Nanobody design against the Cdc45 homolog of Saccharolobus solfataricus

The target was the cell division control protein 45 homolog from Saccharolobus solfataricus.

Target sequence: MVKRNSKEIVMEVFLGEPNNQEIREVVRNVYSKDNLCLSAYYSIEPILFSFIISKNTKNSFTLSFIPEECETQIRLDANGKWIIDNKKKYFLGQNSFCSYLPITAEDVLPIVSCIITSTILDRRSLSEWELETIREMEKFDMTIEKNLKIPAYKTLPAFLSLMFSLDPYIPGISGNRENAISLIREVNASEISKLEDLNESQLNTLLFRIISTIVKENPKFTRDDIITDRFFYLDYDILELAFSLIYSFDTIGSNEILQFVLSSSYAEALISRFRQTLSKGFSINSIENKQSYYIVETSNLTSPLLAQIILLQLQKIRRDKMIVIRDNDRLFTSRFFIPSVKKEGLIKIDDRVKNLIGI

Starting nanobody, numbered sequentially rather than by an antibody scheme: EVQLVESGGGLVKPGGSLRLSCAASGFTFSSYAAYWFRQAPGKEREFVSAISSGGSTYYADSVKGRFTISRDNAKNSLYLQMNSLRAEDTAVYYCVTYTIEGDKITIYWGQGTLVTVSS

Folding the sequences together gives this model.
Amino acid sequence: MVKRNSKEIVMEVFLGEPNNQEIREVVRNVYSKDNLCLSAYYSIEPILFSFIISKNTKNSFTLSFIPEECETQIRLDANGKWIIDNKKKYFLGQNSFCSYLPITAEDVLPIVSCIITSTILDRRSLSEWELETIREMEKFDMTIEKNLKIPAYKTLPAFLSLMFSLDPYIPGISGNRENAISLIREVNASEISKLEDLNESQLNTLLFRIISTIVKENPKFTRDDIITDRFFYLDYDILELAFSLIYSFDTIGSNEILQFVLSSSYAEALISRFRQTLSKGFSINSIENKQSYYIVETSNLTSPLLAQIILLQLQKIRRDKMIVIRDNDRLFTSRFFIPSVKKEGLIKIDDRVKNLIGI
Amino acid sequence: EVQLVESGGGLVKPGGSLRLSCAASGFTFSSYAAYWFRQAPGKEREFVSAISSGGSTYYADSVKGRFTISRDNAKNSLYLQMNSLRAEDTAVYYCVTYTIEGDKITIYWGQGTLVTVSS
């Protein structure tokens, strides 16, 4: 049991639960500004939040990654997420910034995608406020069901859905076509069966195998980590779309997020690119723990951020250092991990970059 | 110093056609995607069409088959050919683009051009 001194207790009481109605009003006021400058940290959630707001600005919108440049700011610290506007600070706890946006038919897809992406990156469940926000989208035909946390389980052959699973990462199965096919055959299903087509006996056997495999690497893994609320909109699986956004953001850059927010039909391009990449297979071969970074040797896994998501689940790393990918003779990271380099997407680790970031 | 100036709006009968233009200046237009949005009276801004820097095109379902987006990078111009116009197409139409420069991403909106579809 951890004891806290009286100053810590007082600080936690003042920070407390978010005042969700007050934050919603602040966001509404920010949303309605004619010209908006917003300072943010370089991550997919603040970028999604910012670009959704930009659709309502009258003349221009600037997103700046220079700290405190703008009077409107979104920040992350050890206590959680903050909005600062006109020098007043508003505490969001862990809730996604996007959970406070006005919900319109035009913005359902980017808002729900932002919220789900936030939970993936933060490695947390949806809060009650976030779930209530998504439930408001049911009037726009959002579908919510409790089911498998496996991508595209309604539409892809089951072995591809398993092969494409990054959260949960299934050791030996994720990224491995042959083993994914073998597992589907072991439950007496055909290679063209979809996961939703499995009968109860087949599904129970499959879940037992998956959970047994994951628990060996992560003893805290439970059924609640693979049977969760699932969200669908316009036939998009929001979990799959969220990972597609993370992949394109990390490997290509923030312009991919902007295209998605401004042109919702771009979701098909994001998903198609991600599926094509994952269908080649991938592996994580080794991890070296250096003083200021992890070197992760991979085959065909080019996103350092996706590698972090996987390795945190496997308890092989902590969220304390950047990820550097080694793929053959290539050594690279992404702007997510070294935003000061000011180059979108993947960043080769050469002498210039080493000097800039002090390694 | 980025400027987007729309033109070509006006009054047109149902079933008619209009061609909107957007003149861009102050940045390298060819490097960025460009968009048409519209806002009907009392409604939110809605996506109409997009064209990537490489020329790939995207359309809202409500305008597919009737509207065609194009760009002329040599003239720094964006176009929207609108055919088979309907009353529900009545809106202010906006040209939209962005720039990315190191630590800043800026999204620019033009002033808009009014399209009225009425008998």
């Amino acid at each position: 049991m951890v004891k806290r001194n009286s100053k810590e207790i007082v600080m936690e009481v003042f920070l407390g639960e978010p005042n969700n109605q007050e934050i919603r009003e602040v966001v509404r006021n920010v949303y309605s500004k004619d010209n908006l400058c917003l300072s943010a940290y370089y991550s997919i959630e603040p970028i999604l939040f910012s670009f959704i707001i930009s659709k309502n600005t009258k003349n221009s919108f600037t997103l700046s990654f220079i700290p405190e440049e703008c009077e409107t700011q979104i920040r992350l610290d050890a206590n959680g997420k903050w909005i600062i506007d006109n020098k007043k600070k508003y505490f969001l706890g862990q809730n996604s910034f996007c959970s406070y946006l006005p919900i319109t038919a035009e913005d359902v897809l980017p808002i729900v995608s932002c919220i789900i992406t936030s939970t993936i990156l933060d490695r947390r469940s949806l809060s009650e406020w976030e779930l209530e926000t998504i439930r408001e989208m049911e009037k726009f035909d959002m579908t919510i069901e409790k089911n498998l946390k496996i991508p595209a389980y309604k539409t892809l052959p089951a072995f591809l859905s398993l092969m494409f699973s990054l959260d949960p990462y299934i050791p030996g199965i994720s990224g491995n076509r042959e083993n994914a096919i073998s597992l589907i055959r072991e439950v007496n299903a055909s290679e063209i069966s979809k996961l939703e087509d499995l009968n109860e006996s087949q599904l129970n056997t499959l879940l037992f195998r998956i959970i047994s495999t994951i628990v060996k690497e992560n003893p805290k893994f439970t059924r609640d980590d693979i049977i969760t609320d699932r969200f669908f909109y316009l036939d998009y699986d929001i979990l799959e779309l969220a990972f597609s956004l993370i992949y394109s953001f990390d490997t290509i850059g923030s312009n991919e997020i902007l295209q998605f927010v401004l042109s919702s039909s771009y979701a098909e391009a994001l998903i198609s690119r991600f599926r094509q990449t994952l269908s080649k297979g991938f592996s994580i071969n080794s991890i070296e723990n250096k003083q200021s970074y992890y070197i992760v040797e991979t085959s065909n896994l080019t996103s350092p951020l996706l590698a972090q998501i996987i390795l945190l689940q496997l308890q092989k790393i902590r969220r304390d250092k950047m990820i550097v990918i080694r793929d053959n003779d290539r050594l690279f990271t992404s702007r997510f991990f070294i935003p000061s380099v000011k180059k979108e997407g993947l960043i080769k680790i050469d002498d210039r970059v080493k000097n800039l970031i002090g390694i | 110093e980025v400027q987007l100036v729309e033109s070509g709006g006006g009054l047109v009968k149902p079933g008619g056609s209009l061609r909107l233009s957007c003149a861009a200046s102050g940045f390298t237009f060819s490097s960025y995607a460009a968009y048409w949005f519209r806002q009907a009276p009392g409604k939110e801004r809605e996506f109409v069409s997009a064209i990537s820097s490489g020329g790939s095109t995207y359309y809202a379902d409500s305008v597919k088959g009737r509207f065609t987006i194009s760009r002329d990078n040599a003239k720094n111009s964006l176009y929207l050919q609108m055919n088979s116009l309907r009353a529900e197409d009545t809106a202010v139409y906006y040209c939209v683009t962005y720039t990315i420069e190191g630590d800043k991403i800026t999204i620019y909106w033009g002033q808009g051009t009014l399209v009225t579809v009425s008998s």

All structures and binding outcomes described here were predicted by computation, and none was measured.

The first mutant combined A34M, S52Y, I100R and E101Y, and was predicted to bind better than the starting nanobody. In CDR3, Ile100 had rested against the target's Asn255. Arg100 hydrogen-bonded to target Ser254 and Asn255 and formed a salt bridge with Glu344, although it also approached the like-charged target Arg335. In CDR2, Ser52 had made no lasting contact, whereas the larger Tyr52 reached the target's Gln259 and Tyr266. Binder positions 34 and 101 stayed out of contact. The new interactions at 52 and 100 were the likeliest source of the gain, but their shares could not be separated. This mutant became the working design.

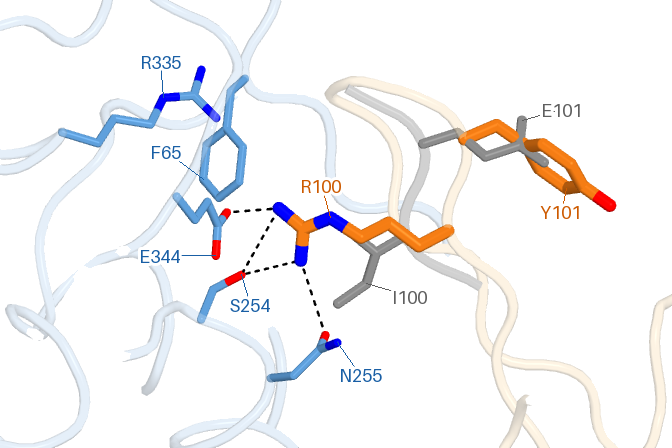
I100R and E101Y near target Phe65, Ser254, Asn255, Arg335 and Glu344, with old side chains in gray, new ones in orange and target residues in blue. In every panel, a dashed line is a polar contact in that particular model; the text counts only contacts that most of the models share.

Y58T with the reversion Y101E left predicted binding about the same. The ring of Tyr58 in CDR2 had lain against target Ser265 and Tyr266, and the smaller threonine hydrogen-bonded to target Ser263 instead. One interaction may have compensated for the other, while binder residue 101 remained free of the target. Neither edit was kept.

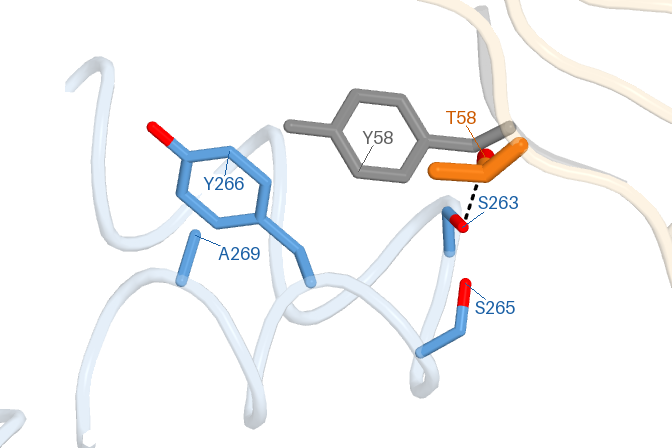
Y58T with target Ser263, Ser265, Tyr266 and Ala269.

Pairing M34A with Y101E was predicted to stabilize the complex. Neither position touched the target steadily before or after. Elsewhere, binder Ile107 and Trp109 picked up contacts with target Ser54 and Thr57, respectively, and Arg100 lost its hydrogen bond to target Asn255. These shifts did not clearly explain the gain. Both reversions were kept, so the working design now differed from the start only by S52Y and I100R.

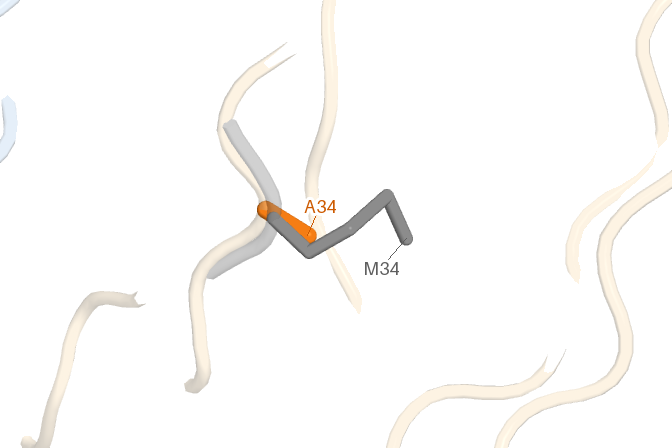
M34A, with no target residue near enough to be drawn.

A mutant carrying Y52F, Y58W and K104R was predicted to bind about as well as the working design. Phe52 preserved the ring contacts with target Gln259 and Tyr266 but lacked the hydroxyl that had bonded to Ser263. Trp58 covered target Ser265 as well as Tyr266. In CDR3, Arg104 retained the lysine's salt bridge to target Glu69, while its packing moved from target Thr62 to Ile66 and Glu69. Each edit conserved the character of its side chain, which probably explained the even result. The working design was unchanged.

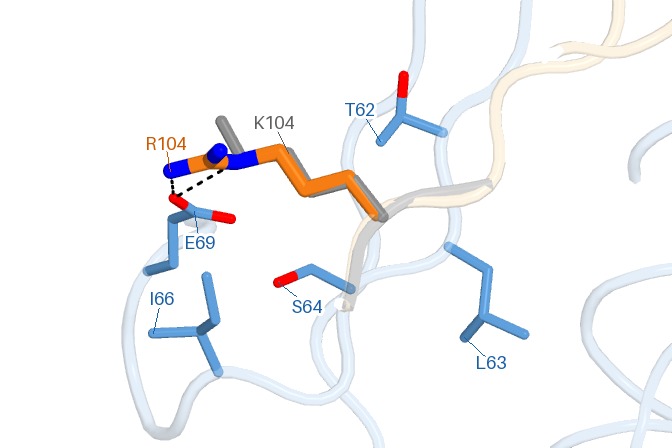
K104R beside target Thr62, Leu63, Ser64, Ile66 and Glu69.

Y52F and K104R were next combined with Y108V, a set predicted to be harmless but no help. The first two edits behaved as before. Binder Tyr108 had leaned on target Ser60, and the shorter valine only grazed Asn59 and Ser60, suggesting that a ring was not essential there. The edits were not carried forward.

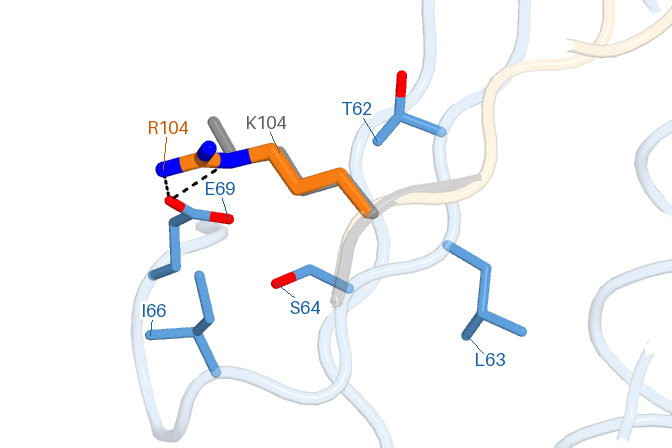
K104R and the target segment from Thr62 to Ser64, with Ile66 and Glu69.

The single edit T106Y was predicted to destabilize the complex severely. Binder Thr106 had hydrogen-bonded to target Thr62, in the middle of a CDR3 stretch that paired backbone to backbone with a target strand. Tyrosine lay against Thr62 without that bond. Neighboring Ile105 gained contacts, but binder Ile107, Tyr108 and Trp109 lost theirs with target Leu258, Ser60 and Thr57, respectively. Threonine is compact and well suited to strands, so the ring plausibly both removed a polar interaction and disturbed the fit of its neighbors. The working design kept Thr106.

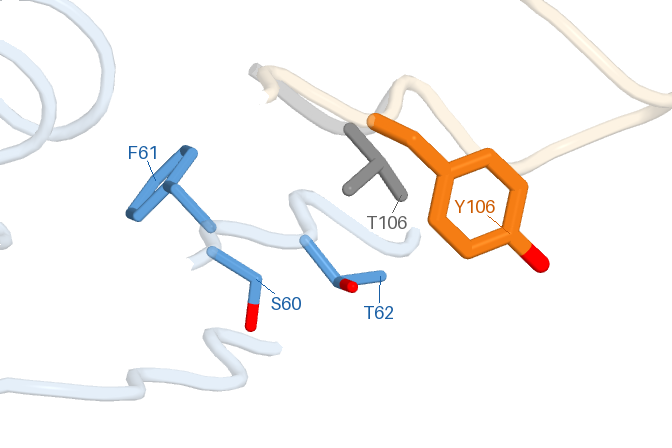
T106Y opposite target Ser60, Phe61 and Thr62.

Predicted binding was essentially unchanged by Y52F, S56R and K104R together. Phe52 again gave up the hydrogen bond to target Ser263, and Arg104 again settled against target Ile66 and Glu69. Position 56 in CDR2 had no steady partner as either serine or arginine, so the added charge apparently had little to act on. This mutant was set aside.

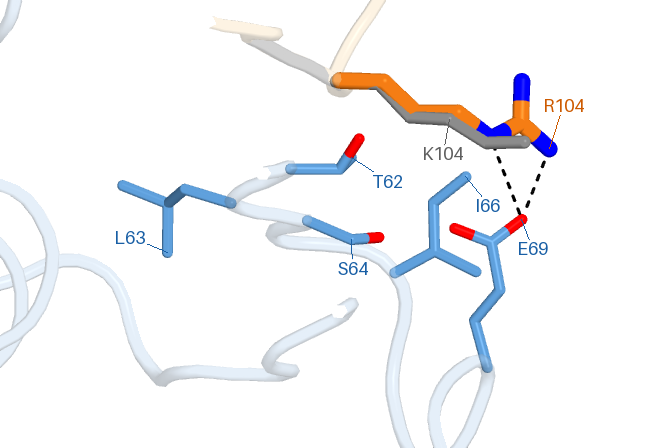
K104R with nearby target residues, including Thr62, Ile66 and Glu69.

Three adjacent CDR1 edits, A33Y, A34M and Y35A, were predicted to be very harmful. Binder Tyr35 had sat against Leu262 on a target helix, and alanine could not reach it. The new Tyr33 touched that leucine instead, while Met34 made no lasting contact. Binder Ile107, Tyr108 and Trp109 also lost contacts with target Ser54, Ser60 and Thr57. A reasonable inference was that a ring at 33 could not substitute for one at 35, though the edits were not tested separately. None was kept.

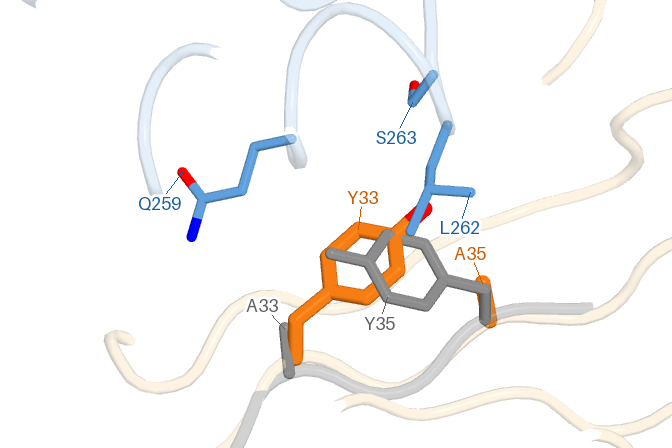
A33Y and Y35A beside target Gln259, Leu262 and Ser263.

The mutant with A33S, Y52F and K104R was predicted to bind slightly better. Where binder Ala33 had lacked a steady contact, serine offered a hydroxyl to target Gln259 with little added bulk. Phe52 and Arg104 repeated their earlier contacts, and framework Phe47 gained one with target Leu262. Because Y52F and K104R had brought no gain in other combinations, the new hydrogen bond was a plausible contributor, but A33S was not tested alone. All three edits entered the working design.

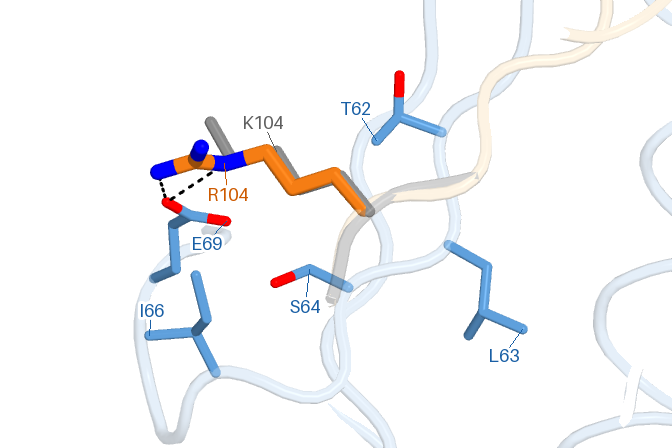
K104R shown with target Thr62, Leu63, Ser64, Ile66 and Glu69.

Against this new working design, S33A, Y35F and S56E were together predicted to be neutral. Binder Ser33 and Tyr35 had both hydrogen-bonded to target Gln259, and both bonds disappeared with the hydroxyls. Phe35 stayed on target Leu262 and also met Leu258 and Ser263, so broader packing may have offset the loss. Binder Glu56, like the arginine before it, found no steady partner. The edits were dropped.

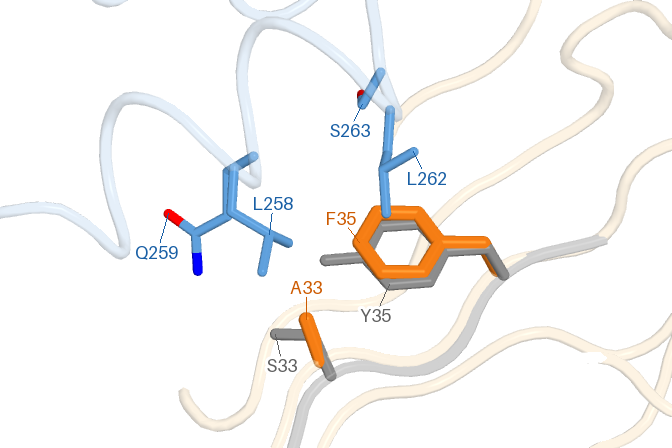
Y35F and S33A with target Leu258, Gln259, Leu262 and Ser263.

Combining S33A and Y35F with E101T made no appreciable difference to predicted binding. The two hydrogen bonds to target Gln259 were again lost, and Phe35 nestled against target Leu258 and Leu262. Threonine at binder position 101 was as uninvolved as glutamate and tyrosine had been. The working design stayed as it was.

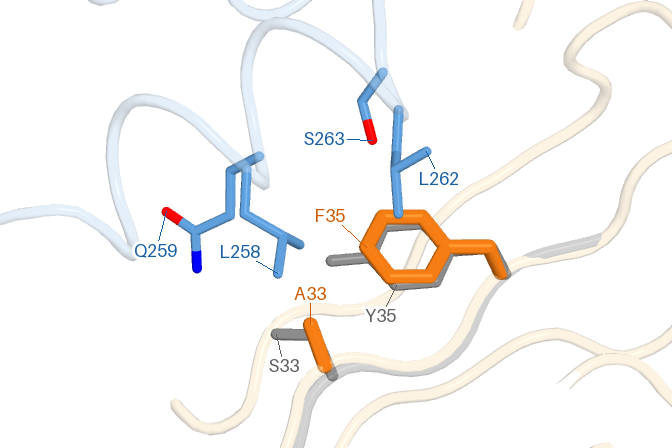
Y35F and S33A facing target Leu258, Gln259, Leu262 and Ser263.

S33A with S53R was predicted to be harmless, without improving anything. Ala33 only brushed target Gln259, and CDR2 position 53 made no steady contact with either side chain. Here the Ser33 hydrogen bond was lost with no new contact to replace it, which suggested that it contributed little. Neither edit was adopted.

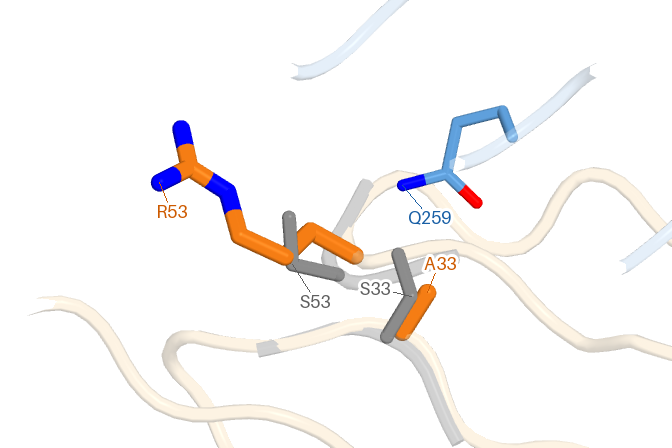
S33A and S53R with target Gln259.

A mutant bearing S33A, Y35F and T99V was predicted to bind neither better nor worse. Phe35 once more lay against target Leu258 and Leu262, and binder residue 99 stayed out of contact. As positions 33 and 35 released target Gln259, binder Tyr98 switched its hydrogen bond from target Asn255 to that glutamine, perhaps compensating in part. The working design was retained.

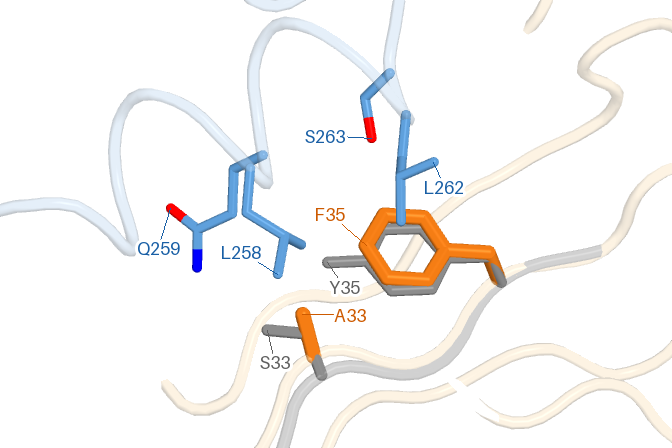
Y35F and S33A near target Leu258, Gln259, Leu262 and Ser263.

T106F on its own was predicted to bind worse. Like tyrosine, phenylalanine touched target Thr62 but lost the threonine's hydrogen bond. Binder Tyr58 and Ile105 gained contacts, while Arg45 lost its bond to the backbone of target Thr57, and Asp103 and Ile107 parted from target Ile66 and Ser54. The predicted penalty was smaller than for tyrosine, but both results suggested that this site suited a small hydrogen-bonding residue over an aromatic one. The edit was not kept.

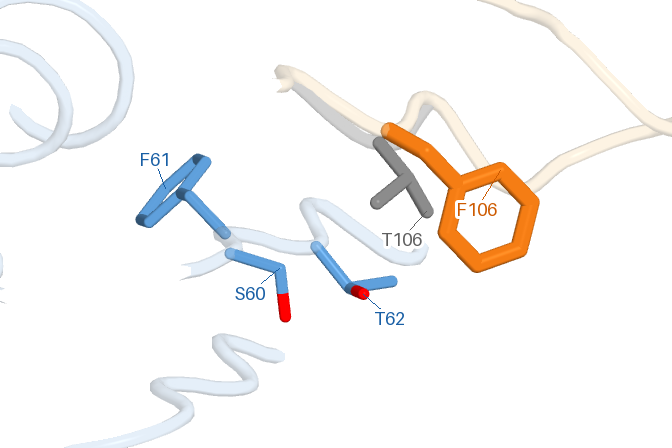
T106F opposite target Ser60, Phe61 and Thr62.

The best design overall was the ninth mutant, which carried A33S, S52F, I100R and K104R relative to the start. It was predicted to bind far better than the starting nanobody, and its interface was modelled with confidence.

Final sequence: EVQLVESGGGLVKPGGSLRLSCAASGFTFSSYSAYWFRQAPGKEREFVSAIFSGGSTYYADSVKGRFTISRDNAKNSLYLQMNSLRAEDTAVYYCVTYTREGDRITIYWGQGTLVTVSS

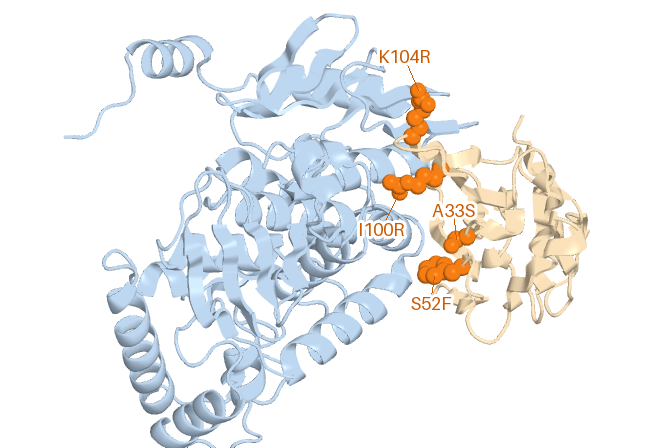
The whole final complex, with the target in pale blue, the binder in pale orange and side chains that differ from the start as orange spheres.

The predictions favored a binder whose CDR3 ran alongside the target's strand, with Asp103, Ile105, Ile107 and Trp109 making backbone hydrogen bonds to target Phe65, Leu63, Phe61 and Asn59. The two isoleucines supplied hydrophobic contact with target Phe51, and the small, polar Thr106 between them bonded to target Thr62. Charged side chains complemented this pairing: Arg100 met target Glu344, Asp103 met target Arg335, and either lysine or arginine at 104 met target Glu69. Around target Leu258, Leu262 and Tyr266, the favored designs presented aromatic rings, with tyrosine or phenylalanine at binder positions 35 and 52, supported by the unedited Phe37, Phe47 and Tyr98.

Serine or alanine served at binder position 33, positions 58 and 108 tolerated the replacements tried, and edits at 53, 56, 99 and 101 created no steady contacts of their own. The changes to avoid, according to the predictions, were an aromatic residue at 106 and the CDR1 combination that removed the ring at 35 while enlarging 33 and 34.